# Designing a nanobody against an Aeromonas DUF3168 protein

The target is a DUF3168 domain-containing protein from Aeromonas: MIEAAIIKTIKTCYSNAYLGFLPEGTSNGVVVSVLSTRALPLLKRTELRRRDAIINLKIFGASVIEAKDIQHKLMRLFDGVKIDVDARGYRYEMVINVVNANDMFLGTDKFSQLDISVIYYEYPII

The starting nanobody is: QVQLVETGGGLVQAGGSLRLSCAASGRTSDVLDYAWFRQAPGTEREFVALINTYGTTNYADSVKGRFVISRDNDKNMAYLQMNSLKSEDTAIYYCGAAKRIILRPEIGPSLFDYWGQGTQVTVSS

The predicted pose of the binder on its target:
Amino acid sequence: MIEAAIIKTIKTCYSNAYLGFLPEGTSNGVVVSVLSTRALPLLKRTELRRRDAIINLKIFGASVIEAKDIQHKLMRLFDGVKIDVDARGYRYEMVINVVNANDMFLGTDKFSQLDISVIYYEYPII
Amino acid sequence: QVQLVETGGGLVQAGGSLRLSCAASGRTSDVLDYAWFRQAPGTEREFVALINTYGTTNYADSVKGRFVISRDNDKNMAYLQMNSLKSEDTAIYYCGAAKRIILRPEIGPSLFDYWGQGTQVTVSS
């Protein structure tokens, strides 16, 4: 699943990355979720399917400054970058762009966030 | 756009050490990963070591525990410390650089966008 590839990539520069929600007893970290997915039809039946995903990253820090610092690191990690990664029995070839950055510091939940566009191929590892 | 120059090759006795350097110049902001490959006569270019932009390393089994890759991002340099050299380590060593982050165990030369001209390492018995 593409979220595993994204989490593995985030962990090269920030260790606290999680799928869907923060673990119990954890107040800080980056939460990865898929907003939308799309597979392009292939002209030939046996070819790899190119996939498009929009992935949301919610960034919970100990302070506003820490959350913004992590957001900046992740923007530099993902904007206009090619990434080849193996995750959970699949090989991913990804091209990633940052498509939205905002903050939600007003209200009960306070976080920075990013939306990234991921164009990718997914290969099973034999 | 990016030029890579290897230095530090030479003749060394078995059991000895060498340190290779790779200097990147030009559009160095494009460089994310550095790798060392080597090629002996009559063989294909063989992966030796990789270091990504965040310092994560990967090594070929044949050099694990003997070779150490490192980098200095401020100087646009990559290094290969080669210890406990064997005659089998005799080859031309090439520095490669990639415009991508590589997080997979199988690392071939096609993943790399820039190459140096190589430096000879010769290990005598």

The site combines the target's helical residues, including K8, T9, T12 and L77, with strand residues V81 to D86, R91 and E93. The binder's CDR3 loop pairs backbone to backbone with target K82, D84 and D86, while CDR2 meets the helical surface.

All structures and outcomes here are computed, so read each effect on binding as a prediction. Numbering runs sequentially along each chain, without an antibody scheme. Every substitution is made in the best binder so far, called the parent.

## Y54W, T56D and P105D

In CDR2, Y54 rests on target L77 and T56 has no steady partner. In CDR3, P105 lies against target D86. Do Y54W, T56D and P105D together strengthen binding?

Yes, stronger binding is predicted, and this design becomes the parent. W54 touches target T12 and L77, and D56 also reaches T12. D105 forms a salt bridge with target K8 and a backbone hydrogen bond to target D86, despite their like charges. Binder E106 loses its salt bridge to target R91. The added contacts plausibly outweigh that loss, but no single substitution can take the credit.

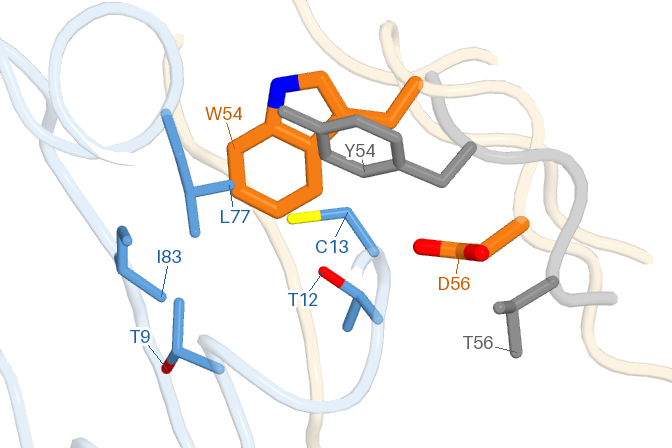
Y54W and T56D near target T12 and L77, with old side chains gray, new ones orange and target residues blue. Throughout, dashed lines are the polar contacts of just the one model drawn; the text follows the consensus of the predictions, so the two can differ.

## R100K

R100 in CDR3 lies against target K82 and forms a salt bridge with target D84. Is R100K an upgrade?

No, the prediction is more of a sidegrade, and the parent stays. Lysine makes the same contacts, suggesting that either long, positive side chain serves.

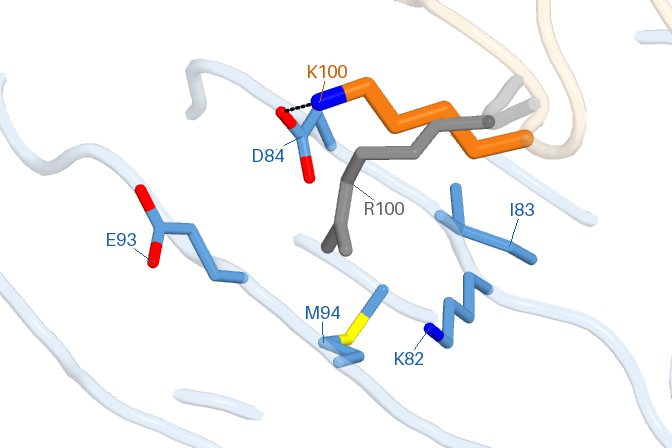
R100K beside target K82 and D84.

## R104Q

R104 in CDR3 forms salt bridges with target D84 and E93 and leans on target D86 and the similarly charged R91. Is R104Q affinity-enhancing, affinity-reducing or affinity-neutral?

It is predicted to be sharply affinity-reducing, so R104 remains. No reliable bound arrangement emerges. Glutamine is shorter and uncharged, so it probably sacrifices both packing and salt bridges.

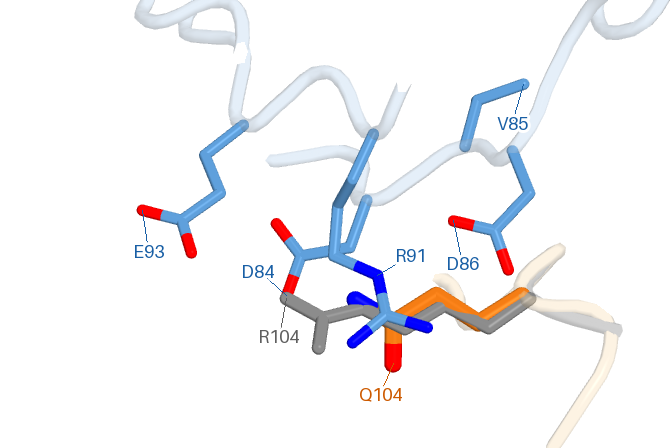
R104Q among target D84, D86, R91 and E93.

## D56E, L103I and L111F

Binder D56 touches target T12. In CDR3, L103 nestles against target T9, T12 and V85 while its backbone bonds to target D84 and D86, and L111 only grazes D84. Does the nanobody bind better with D56E, L103I and L111F?

No, it is expected to bind worse, and the parent stands. The old contacts at these positions persist and I103 adds target K8, but binder D105 loses its backbone hydrogen bond to target D86. Isoleucine branches next to the backbone and may nudge the loop, though the other substitutions could also contribute.

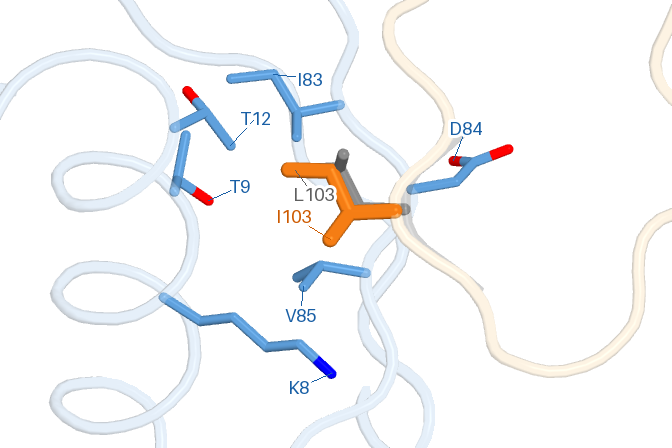
L103I near target K8, T9, T12 and V85.

## R104Y

Binder R104 lies across target D86 and R91, pairing its charge with target D84 and E93. Is binding enhanced by R104Y?

No, modelled binding is essentially unaltered, and arginine is kept. Tyrosine hydrogen-bonds to target D84 and covers target V85, D86 and R91, while binder W54 and L103 gain contact with target I83. This packing and polar bond may compensate for the missing salt bridges.

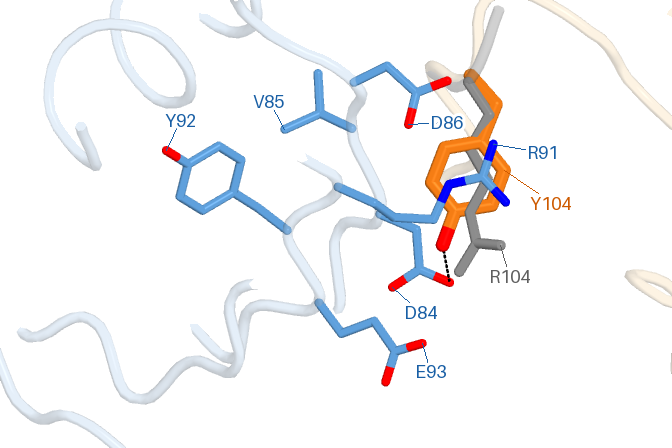
R104Y with target D84, V85, D86 and R91.

## L103V, E106D and L111N

Binder L103 sits against target T9, T12 and V85. Further along CDR3, E106 brushes target D86 and L111 brushes target D84. Do L103V, E106D and L111N bring stronger binding than the parent's?

No, predicted binding weakens, and all three are dropped. V103 keeps the backbone pairing but trades target T9 for K8. Binder R104 shifts a salt bridge from target E93 to D86, and binder D105 loses its hydrogen bond to D86. The shorter valine may reseat the loop, although its effect is not isolated.

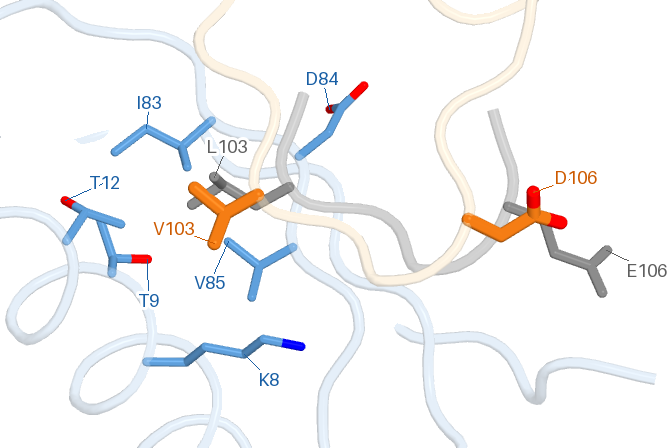
L103V and E106D with target K8, T9, T12 and V85.

## R100K, L103Y and E106K

Binder R100 pairs with target D84, binder L103 contacts target T9, T12 and V85, and binder E106 scarcely meets target D86. Is combining R100K, L103Y and E106K an upgrade?

No, it is a large predicted downgrade, with no convincing complex, and the parent stays. Since R100K alone is tolerated, suspicion falls on tyrosine's bulk at 103 or the charge reversal at 106.

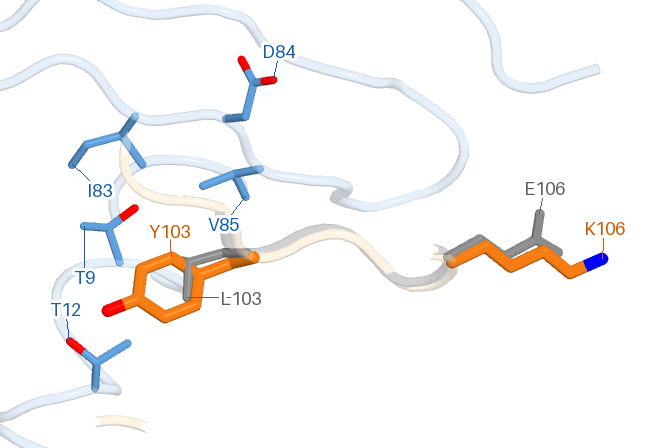
L103Y and E106K with target T9, T12 and V85.

## L103T

Binder L103 spans target T9 and T12 on a helix and V85 on a strand. Does L103T alone count as enhancing, reducing or neutral for affinity?

It greatly reduces computed affinity, so leucine is retained. The binder cannot be placed with confidence. Threonine is smaller, more polar and branched beside the backbone, so it probably fills this space poorly.

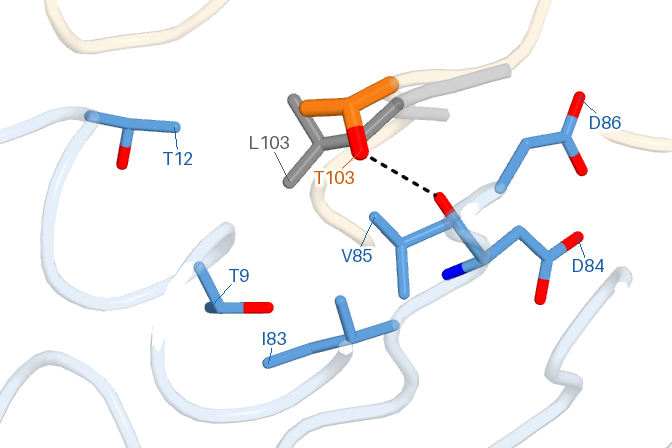
L103T among target T9, T12, I83 and V85.

## R100Y, I101L and I102P

In CDR3, R100 forms its salt bridge with target D84, which I102 only skims. Binder I101 touches target I83 and shares backbone hydrogen bonds with target K82 and D84. Does the nanobody bind better with R100Y, I101L and I102P?

No, it is predicted to bind far worse, and the design is discarded. No dependable pose is available to inspect. Tyrosine removes a charge and proline may distort the paired backbone, but this design cannot separate the three substitutions.

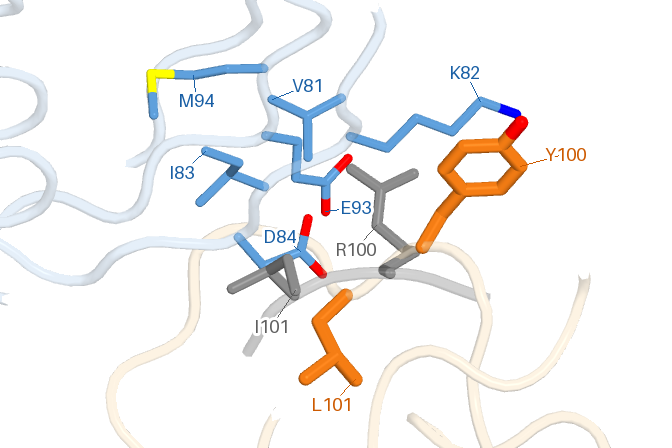
R100Y and I101L laid onto the parent's pose, near target K82, I83 and D84.

## W54Y

W54 in CDR2 rests on target T12 and L77. Is binding enhanced by W54Y, which restores the starting residue?

No, it is essentially unaltered in the prediction, and W54 stays. Tyrosine loses target T12 but still touches target L77 and hydrogen-bonds to the backbone of target R76 and L77. The first design's gain therefore probably owes more to T56D, P105D or both.

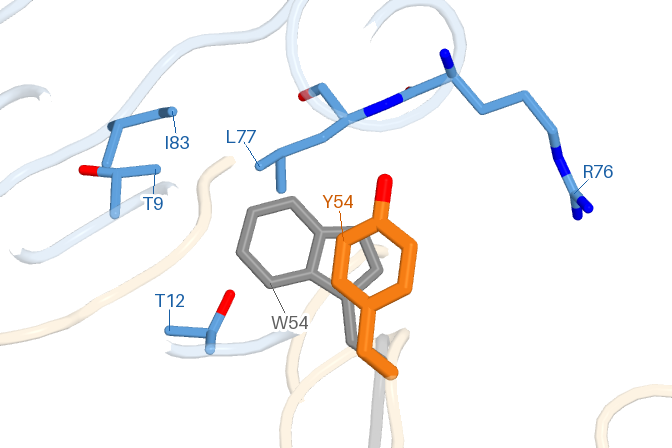
W54Y near target T12, R76 and L77.

## R104F

Binder R104 combines packing on target D86 and R91 with salt bridges to target D84 and E93. Does R104F bring about stronger binding?

No, modelled binding weakens, and the parent is unchanged. Phenylalanine covers target D84, V85, D86 and R91 as tyrosine does, but lacks the hydroxyl that bonds to D84. That comparison suggests a polar link matters here.

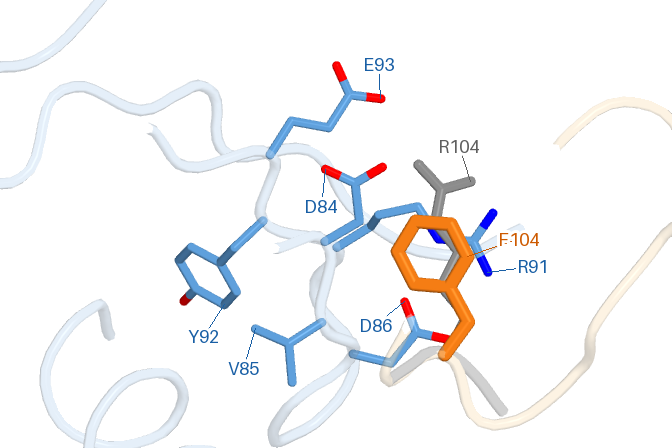
R104F beside target D84, V85, D86 and R91.

## W54L

Binder W54 presents a broad aromatic surface to target T12 and L77. Is W54L an upgrade?

No, it is a predicted sidegrade, so tryptophan remains. Leucine reaches the same residues, suggesting that this patch needs some nonpolar bulk without requiring a ring.

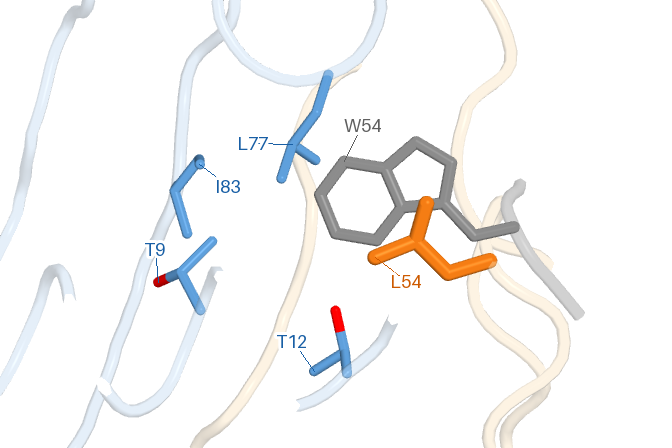
W54L with target T12, L77 and I83.

## I101L

Binder I101 leans on target I83, with its backbone bonded to target K82 and D84. Is I101L alone affinity-enhancing, affinity-reducing or affinity-neutral?

It is predicted to be strongly affinity-enhancing, and this design becomes the parent. L101 keeps the same partners, and binder W54 gains target C13. Those contacts hardly explain so large a gain, though moving the branch away from the backbone may improve the fit. The earlier loss with R100Y, I101L and I102P now points toward R100Y, I102P or both.

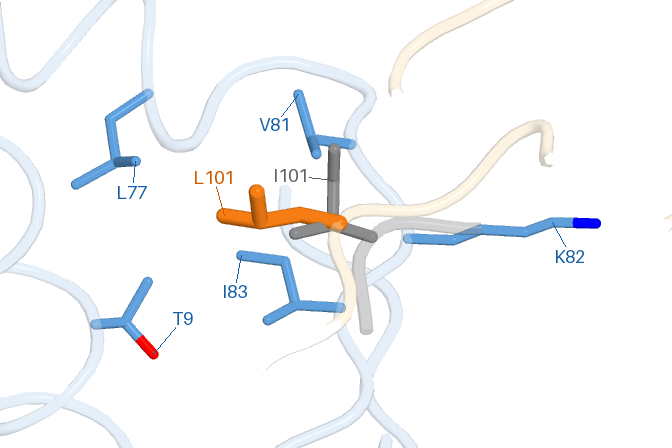
I101L near target V81, K82 and I83.

## L103P

In this parent, L103 touches target T9 and V85 and pairs its backbone with target D84 and D86. Does the nanobody bind better with L103P?

No, computed binding is far worse, with no trustworthy pose, and L103 stays. Proline lacks a backbone amide hydrogen and restricts the chain's shape, so it probably breaks the strand pairing.

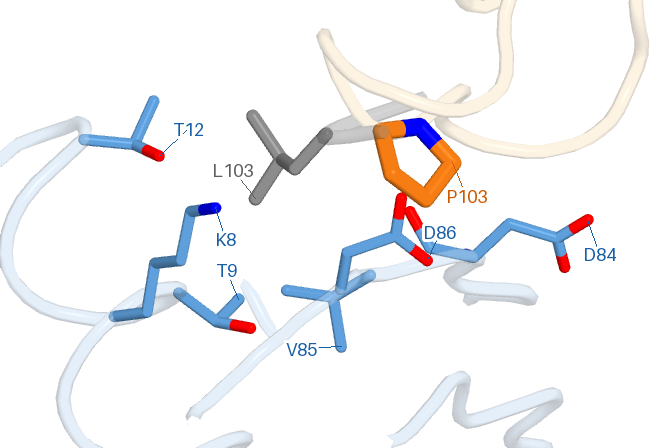
L103P laid onto the parent's pose, beside target T9, D84, V85 and D86.

## R104M

Binder R104 still forms salt bridges with target D84 and E93 while lying on target D86 and R91. Is binding enhanced by R104M?

No, it is predicted to diminish, and arginine is kept. Methionine preserves packing on target D84, D86 and R91 but forms no salt bridges. Binder L103 gains a backbone hydrogen bond to target K8, and binder D105 settles against target D86. As with phenylalanine, packing apparently cannot replace this side chain's polar links.

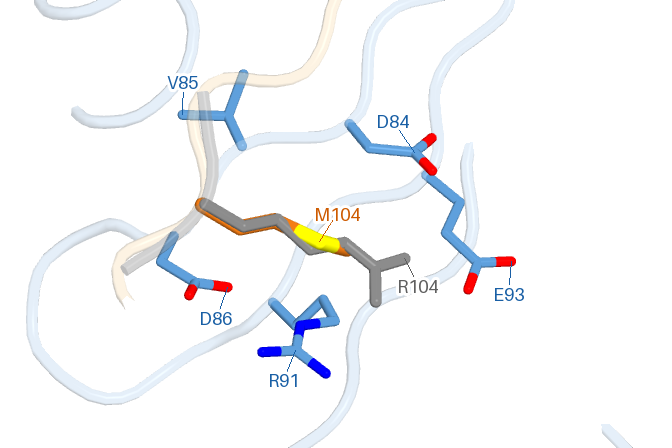
R104M among target D84, D86, R91 and E93.

## D56H

D56 in CDR2 now only grazes target T12. Does D56H bring stronger binding than the parent's?

Yes, stronger binding is predicted, and H56 is carried forward. Histidine also makes only glancing contact with target T12, while binder W54 gains target K73 and binder D105 presses against target D86. The contacts at 56 do not explain the gain, which may be indirect.

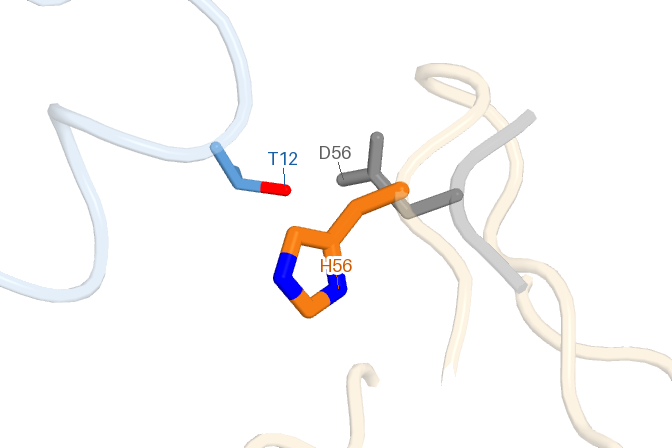
D56H beside target T12.

## The resulting design

The best design overall carries Y54W, T56H, I101L and P105D, and is predicted to bind far better than the starting nanobody, with a confidently modelled interface.

Its sequence is: QVQLVETGGGLVQAGGSLRLSCAASGRTSDVLDYAWFRQAPGTEREFVALINTWGHTNYADSVKGRFVISRDNDKNMAYLQMNSLKSEDTAIYYCGAAKRLILRDEIGPSLFDYWGQGTQVTVSS

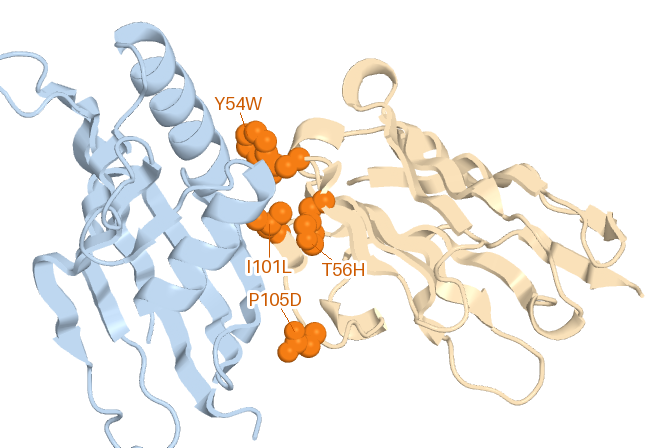
The whole final complex, with the target pale blue, the binder pale orange and side chains that differ from the start as orange spheres.

## What this target wants from a binder

The predictions favor a CDR3 whose backbone pairs with target K82, D84 and D86, with leucine at binder positions 101 and 103. L101 rests on target I83, and L103 fits against target K8, T9 and V85.

Around this core, they favor arginine or lysine at 100, facing target D84, and a large side chain at 104 that both packs and makes a polar bond, as arginine and tyrosine do. Aspartate at 105 pairs with target K8, though its benefit is never isolated. In CDR2, N52 hydrogen-bonds to target T12, position 54 accepts tryptophan, tyrosine or leucine against target L77, and histidine is preferred to aspartate at 56.

The predictions argue against threonine or proline at 103, and against glutamine, phenylalanine or methionine at 104. Isoleucine, valine or tyrosine at 103, tyrosine at 100 and proline at 102 are also suspect, although each appears only alongside other substitutions.